Designing a minibinder against an Amnibacterium DUF2017 family protein

The binder covers a largely nonpolar surface of its target, a DUF2017 family protein from Amnibacterium. Two helical stretches supply methionine, leucine, valine and tryptophan side chains, with a few charged residues nearby. The target's N-terminal tail and a short serine-containing loop complete the site.

Target sequence: MRILGEFHWKGGAIERRFTGAERKMIGNLATGLAETMATAEDPEAAEDAVLLRLLPVAVPEDPEASAEFADATRERLAAAKTEGANRVVADLEAAPGGVVRLDEEAAVVWVKALGDLRIALATRVGIENVQKASSPQGLVYAWLTWLQGSLVDALDAA

The starting binder is a helical miniprotein of 88 residues: SIEEEAEKRFREYIEKVIKKSDLSEENKREFAEEAIKNFAEALKKFLSENDLDAPELWLYIGLLAHFVAVNVYRKYERRDRRERRARQ

Here is the predicted structure of the unmutated complex.
Amino acid sequence: MRILGEFHWKGGAIERRFTGAERKMIGNLATGLAETMATAEDPEAAEDAVLLRLLPVAVPEDPEASAEFADATRERLAAAKTEGANRVVADLEAAPGGVVRLDEEAAVVWVKALGDLRIALATRVGIENVQKASSPQGLVYAWLTWLQGSLVDALDAA
Amino acid sequence: SIEEEAEKRFREYIEKVIKKSDLSEENKREFAEEAIKNFAEALKKFLSENDLDAPELWLYIGLLAHFVAVNVYRKYERRDRRERRARQ
């Protein structure tokens, strides 16, 4: 059992050591998010709660322009969220000795991706269930929240 | 057992927290007693509701330990601050 480590500045980058279990957990969540984003154009996934939550698209008053605008906007948002999730996976896989090093640009990408993962988890599990710290999903949600806060704090200290 | 090992490691963790803490000696003692009790109760419930030996089990136990300790510590930190202000 180990004390949870914070993101911290070291030698011009923000660092955090991730254990194998931590990498597997975030990797699984990020891969799942990317798989969900890949269904954004699938009509059968139109009512997927995570897609509705993460890909909100305002509808213009012109019905014809609305459809084209919505499709293009959803594609761009889904691609951006997929890219963020894939960046997290890549950074974890490349981390020597489990030490992730992030410049400010990468740290911002991670903050956004952690936010997307939190929303996806809460949506799938239910908000009331992620607030139960004694459940596995509640613990993961609290951990993602803590990680994101730690990374924001490191960014603010720069 | 997993339960016994986790509780042993939690006590060791609490001792480290106390060594670095500015809490009064009374608040350190009460923090430790409550944290250890709360972790034992939460761990027992968690293990009864979840598959033992799951590959991620020790990650979940570590998260549980962390958040139990943080929640109890914040309680005593606020109490300690109030007591300090009352003495000034």

All structures and outcomes here are computed rather than measured, so the predicted effects on binding may be mistaken. Each design is made from the baseline, the best design so far, and compared with it. Mutations are always in the binder.

Problem. H66, on the binder's third helix, rests against target L4. What does H66->Y do?

Solution. Predicted binding is reduced, so histidine stays. The tyrosine meets target W146 instead of L4, and binder F67 loses its contact with target W143. The larger ring may disturb its neighbour's packing.

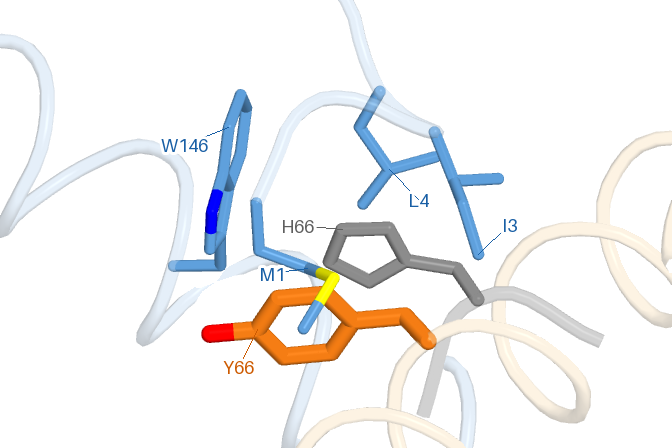
H66->Y with target M1, I3, L4 and W146, showing the old side chain in gray, the new one in orange and the target's residues in blue. Each close-up shows one of several predicted models, with close polar atoms joined by dashes; the text goes by what most predictions agree on, which may be fewer bonds.

Problem. K20, on the first helix, makes no lasting contact with the target, while L59, on the third, lies against target A21, E22 and M25. How does K20->E/L59->F fare?

Solution. It scores far above the baseline and replaces it. F59 keeps the leucine's partners and also reaches target W143, while E20 remains uninvolved. Binder Y13 gains target M1, and binder K45 and E49 engage target S134, the latter through a hydrogen bond. An aromatic ring plausibly suits the methionine and tryptophan here, but neither mutation can be credited alone.

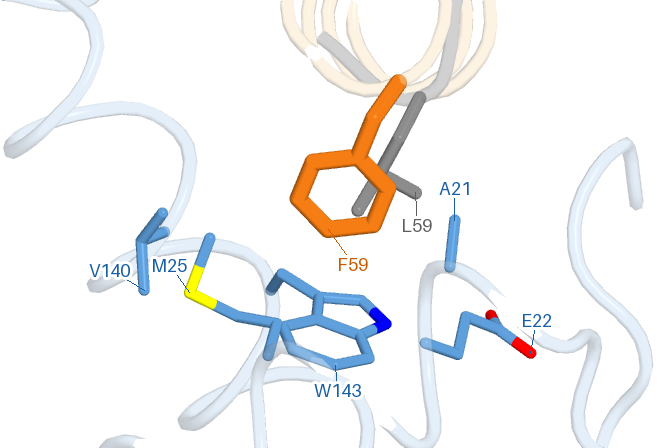
L59->F with target A21, E22, M25, V140 and W143.

Problem. F10, on the first helix, only grazes target I3. What follows from F10->W?

Solution. The mutation is predicted to destabilize the complex and is dropped. Tryptophan finds no lasting target contact, though losing so faint a touch hardly explains the result.

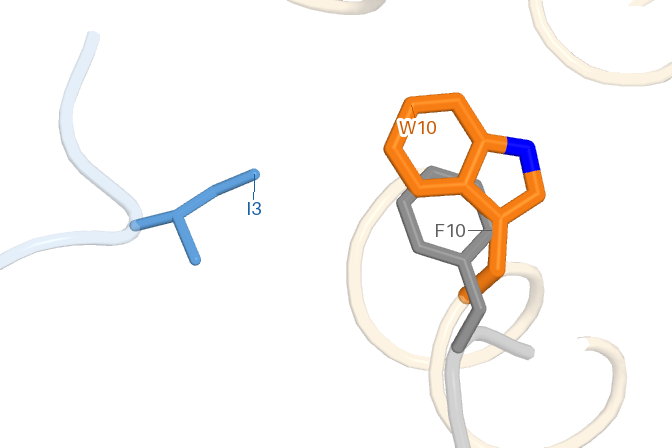
F10->W with target I3.

Problem. V17, also on the first helix, sits against target M1. What is the effect of V17->I?

Solution. This design scores below the baseline, and valine remains. Isoleucine only brushes target M1 and I3, and binder A69 loses M1. The extra carbon may keep the target's tail from settling closely.

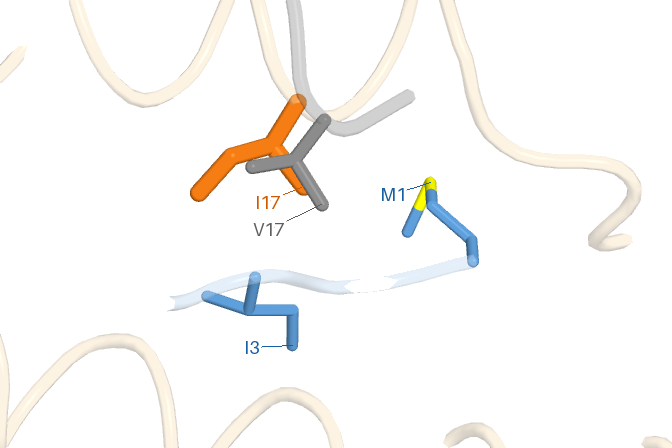
V17->I with target M1 and I3.

Problem. A65, on the third helix, makes glancing contact with target I3. What happens with A65->F?

Solution. Predicted binding is improved, and this becomes the baseline. F65 itself has no persistent target contact, but the binder shifts its position. Binder V17 gains target L4, E20 gains target I3 and L63 gains target V140. Binder Y13 gives up target M1, I3 and a hydrogen bond to the R2 backbone. The benefit seems indirect, perhaps arising from altered packing between the binder's helices.

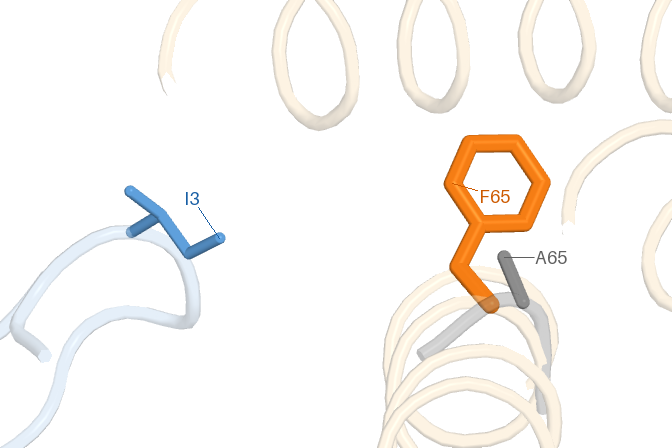
A65->F with target I3.

Problem. Binder V17 now lies against target I3 and L4. How does V17->Y compare?

Solution. It scores far below the baseline and is discarded. Y17 keeps only I3. Despite some new contacts elsewhere, binder H66 loses its hydrogen bond to the target L4 backbone, L63 loses target V140 and V70 loses target W146. Together with the isoleucine result, this suggests little room for anything larger than valine.

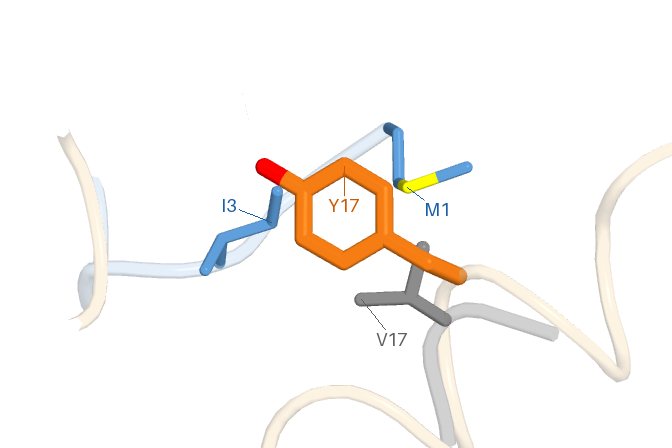
V17->Y with target M1 and I3, the old binder superimposed on the new pose.

Problem. L63, on the third helix, nestles among target L139, V140 and W143. What does L63->W do?

Solution. Predicted binding is greatly reduced, so leucine stays. W63 touches target M25, L139 and V140 but not W143, and binder F67 loses target L139. Binder F46 and Y60 gain contacts, yet the double ring is probably too bulky for this spot.

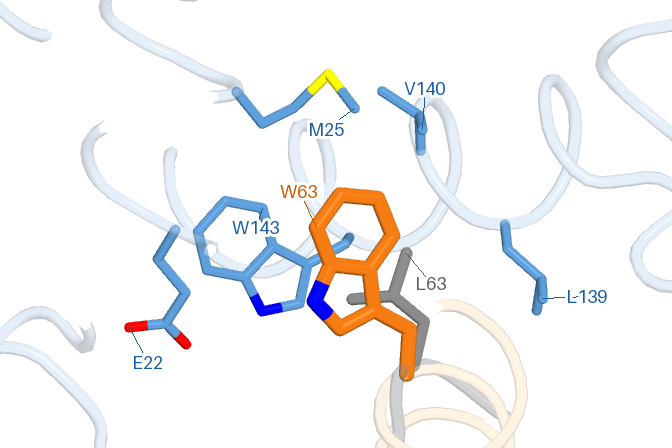
L63->W with target E22, M25, L139, V140 and W143.

Problem. Binder E20 now touches target I3, and F59 lies on target A21 and M25. What happens when E20->K/F59->L restores both starting residues?

Solution. Predicted binding is essentially unchanged, and the baseline keeps E20 and F59. K20 still touches I3, L59 only skims A21, and binder L63 picks up target M25. The pair that mattered earlier thus seems dispensable once F65 is present, possibly because L63 can cover M25 in the shifted arrangement.

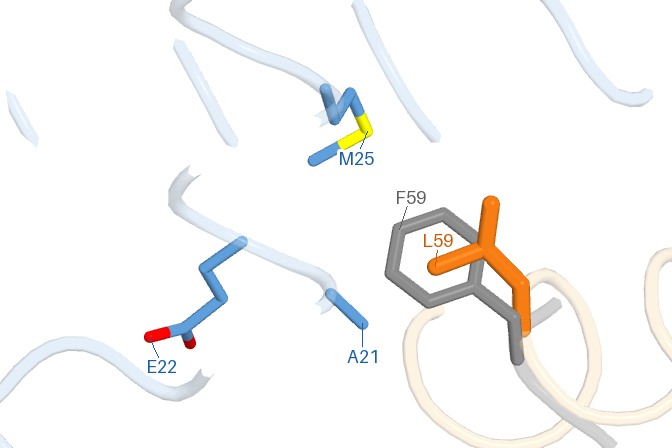
F59->L with target A21, E22 and M25.

Problem. On the first helix, I18 has no regular partner on the target, while E20 meets target I3. How does I18->M/E20->K fare?

Solution. It scores about level with the baseline and is not adopted. M18 remains out of steady contact, and K20 keeps I3. That contact probably uses the side chain's carbon stem, which glutamate and lysine both offer despite their opposite charges.

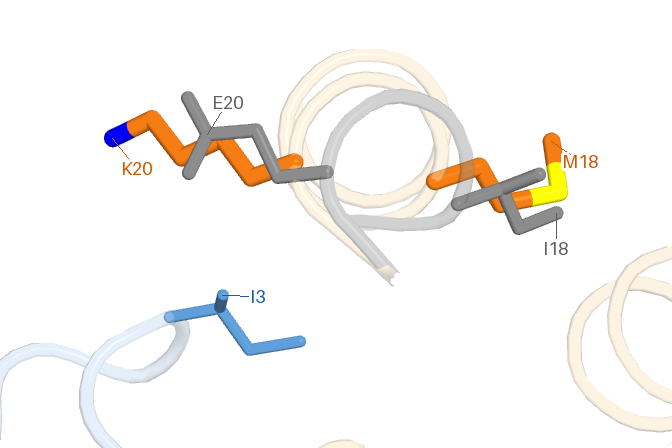
I18->M/E20->K with target I3.

Problem. On the third helix, Y60 leans on target P136 and L64 on target L139. What comes of Y60->V/L64->W?

Solution. The pair is predicted to destabilize the complex severely and is rejected. No reliable bound arrangement emerges, so new contacts cannot be described. Removing a ring from beside the proline, crowding the target leucine, or both could be responsible.

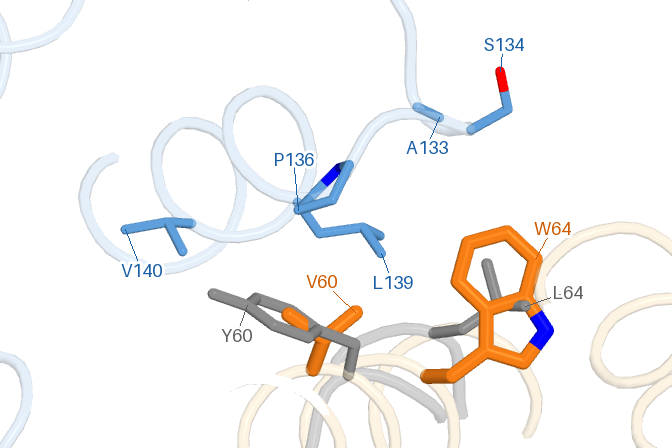
Y60->V/L64->W with target A133, S134, P136, L139 and V140.

Problem. L52, in a binder loop, lightly touches target P136, and Y73, on the third helix, covers target I3 and L4. What does L52->Y/Y73->V do?

Solution. The design scores far below the baseline, which stands. Y52 has no lasting target contact, and V73 meets target M1 and I3 but not L4. Binder S21, L23 and E77 pick up M1, while E20 loses I3 and H66 loses its hydrogen bond to L4. The tail appears to settle less favorably, though either mutation could account for the decline.

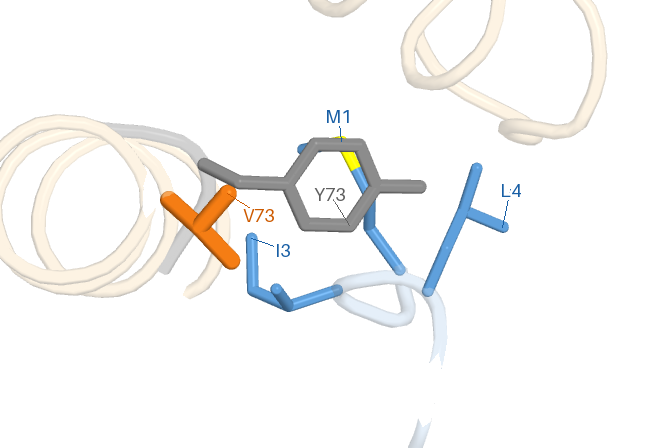
Y73->V with target M1, I3 and L4.

Problem. Binder E20 lies beside target I3. What is the effect of E20->V?

Solution. Predicted binding is about the same, and glutamate is retained. Valine keeps the I3 contact, while binder Y73 loses it. Position 20 apparently accepts charged and nonpolar side chains alike.

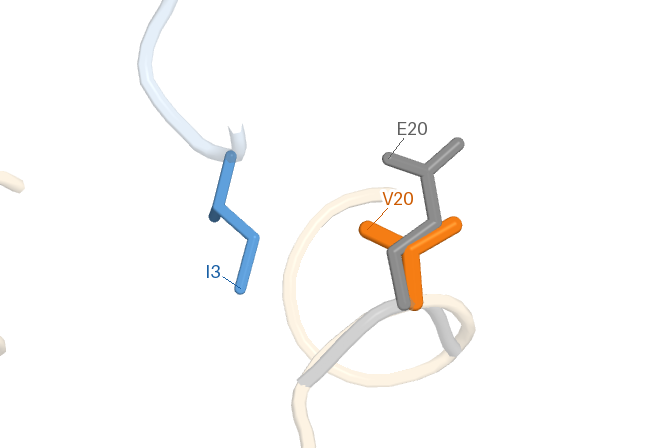
E20->V with target I3.

Problem. Binder L64 contacts target L139. How does L64->D compare?

Solution. Predicted binding is sharply reduced, so leucine remains. D64 still touches L139, but binder F67 no longer does, and H66 loses its hydrogen bond to target L4. The likely cost is that a charged carboxylate sheds water to sit against a nonpolar side chain, with no compensating partner.

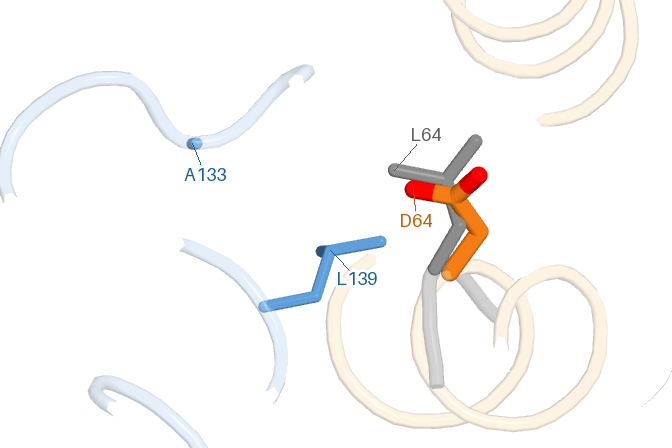
L64->D with target A133 and L139.

Problem. F46, on the second helix, spans target S134, P136 and L139, while R74, on the third, just reaches target W146. What happens with F46->S/R74->M?

Solution. These mutations are predicted to destabilize the complex strongly, and neither is kept. S46 forms a hydrogen bond to the target S134 backbone but loses the ring's packing, and M74 has no persistent target contact. The missing ring is the likelier cause, although this design does not isolate it.

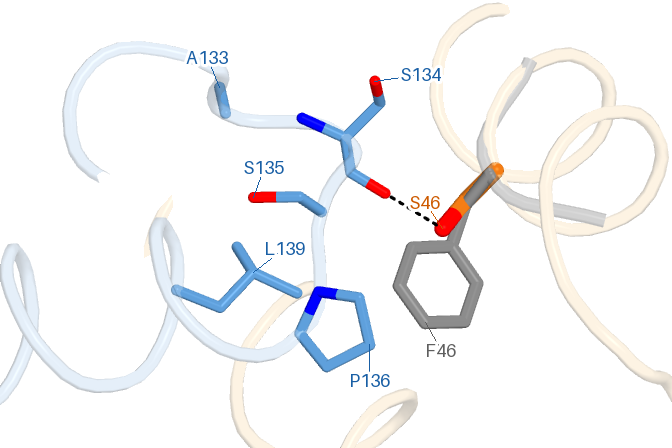
F46->S with target A133, S134, S135, P136 and L139.

Problem. Binder L63 sits among target L139, V140 and W143. What does L63->K do?

Solution. It scores roughly even with the baseline, which keeps leucine. K63 retains W143 and forms a salt bridge with target E22, while binder F59 gains E22 and Y60 gains target V140. Lysine's flexible stem can lie along the tryptophan while its charge finds a partner, which may offset the lost packing.

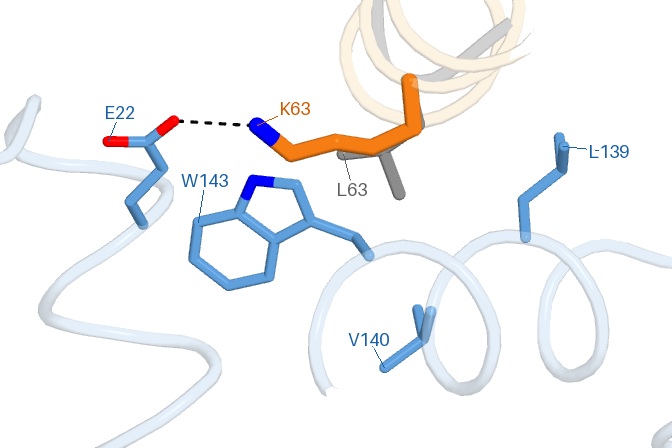
L63->K with target E22, L139, V140 and W143.

The best design overall carries K20->E/L59->F/A65->F, scores far above the start and has a confidently predicted interface.

Final sequence: SIEEEAEKRFREYIEKVIKESDLSEENKREFAEEAIKNFAEALKKFLSENDLDAPELWFYIGLLFHFVAVNVYRKYERRDRRERRARQ

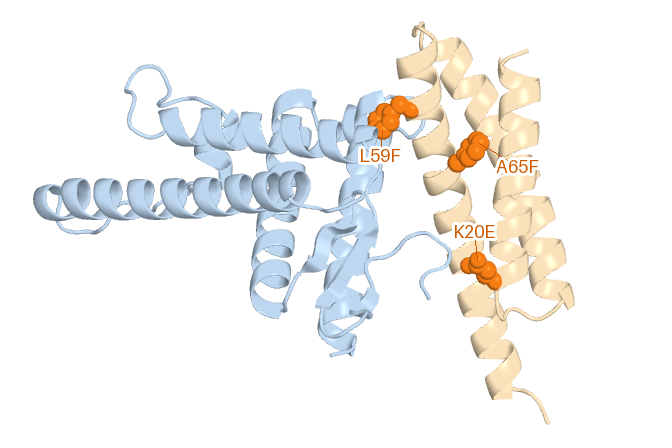
The whole final complex, with the target in pale blue, the binder in pale orange and the side chains that differ from the start as orange spheres.

The predictions favor a nonpolar binder face, with F46, Y60, L63, L64 and F67 covering the target helix from P136 to W143. Leucine suits position 64, and position 63 accepts leucine or a lysine that reaches target E22. Rings at 46 and 60 look worth keeping, though each was removed only alongside another mutation. At the edge, binder E49 and N50 form hydrogen bonds to target S134.

Along the target's tail, at I3 and L4, the predictions favor a small valine at binder position 17, a histidine at 66 that bonds to the backbone, and probably the tyrosine at 73. Phenylalanine at 65 helps, apparently indirectly. With it present, position 20 is permissive, and F59, beside target A21 and M25, can revert together with E20 at little predicted cost.

The changes to avoid are extra bulk at binder positions 10, 17 and 66, tryptophan at 63, and an unpaired negative charge at 64 against target L139.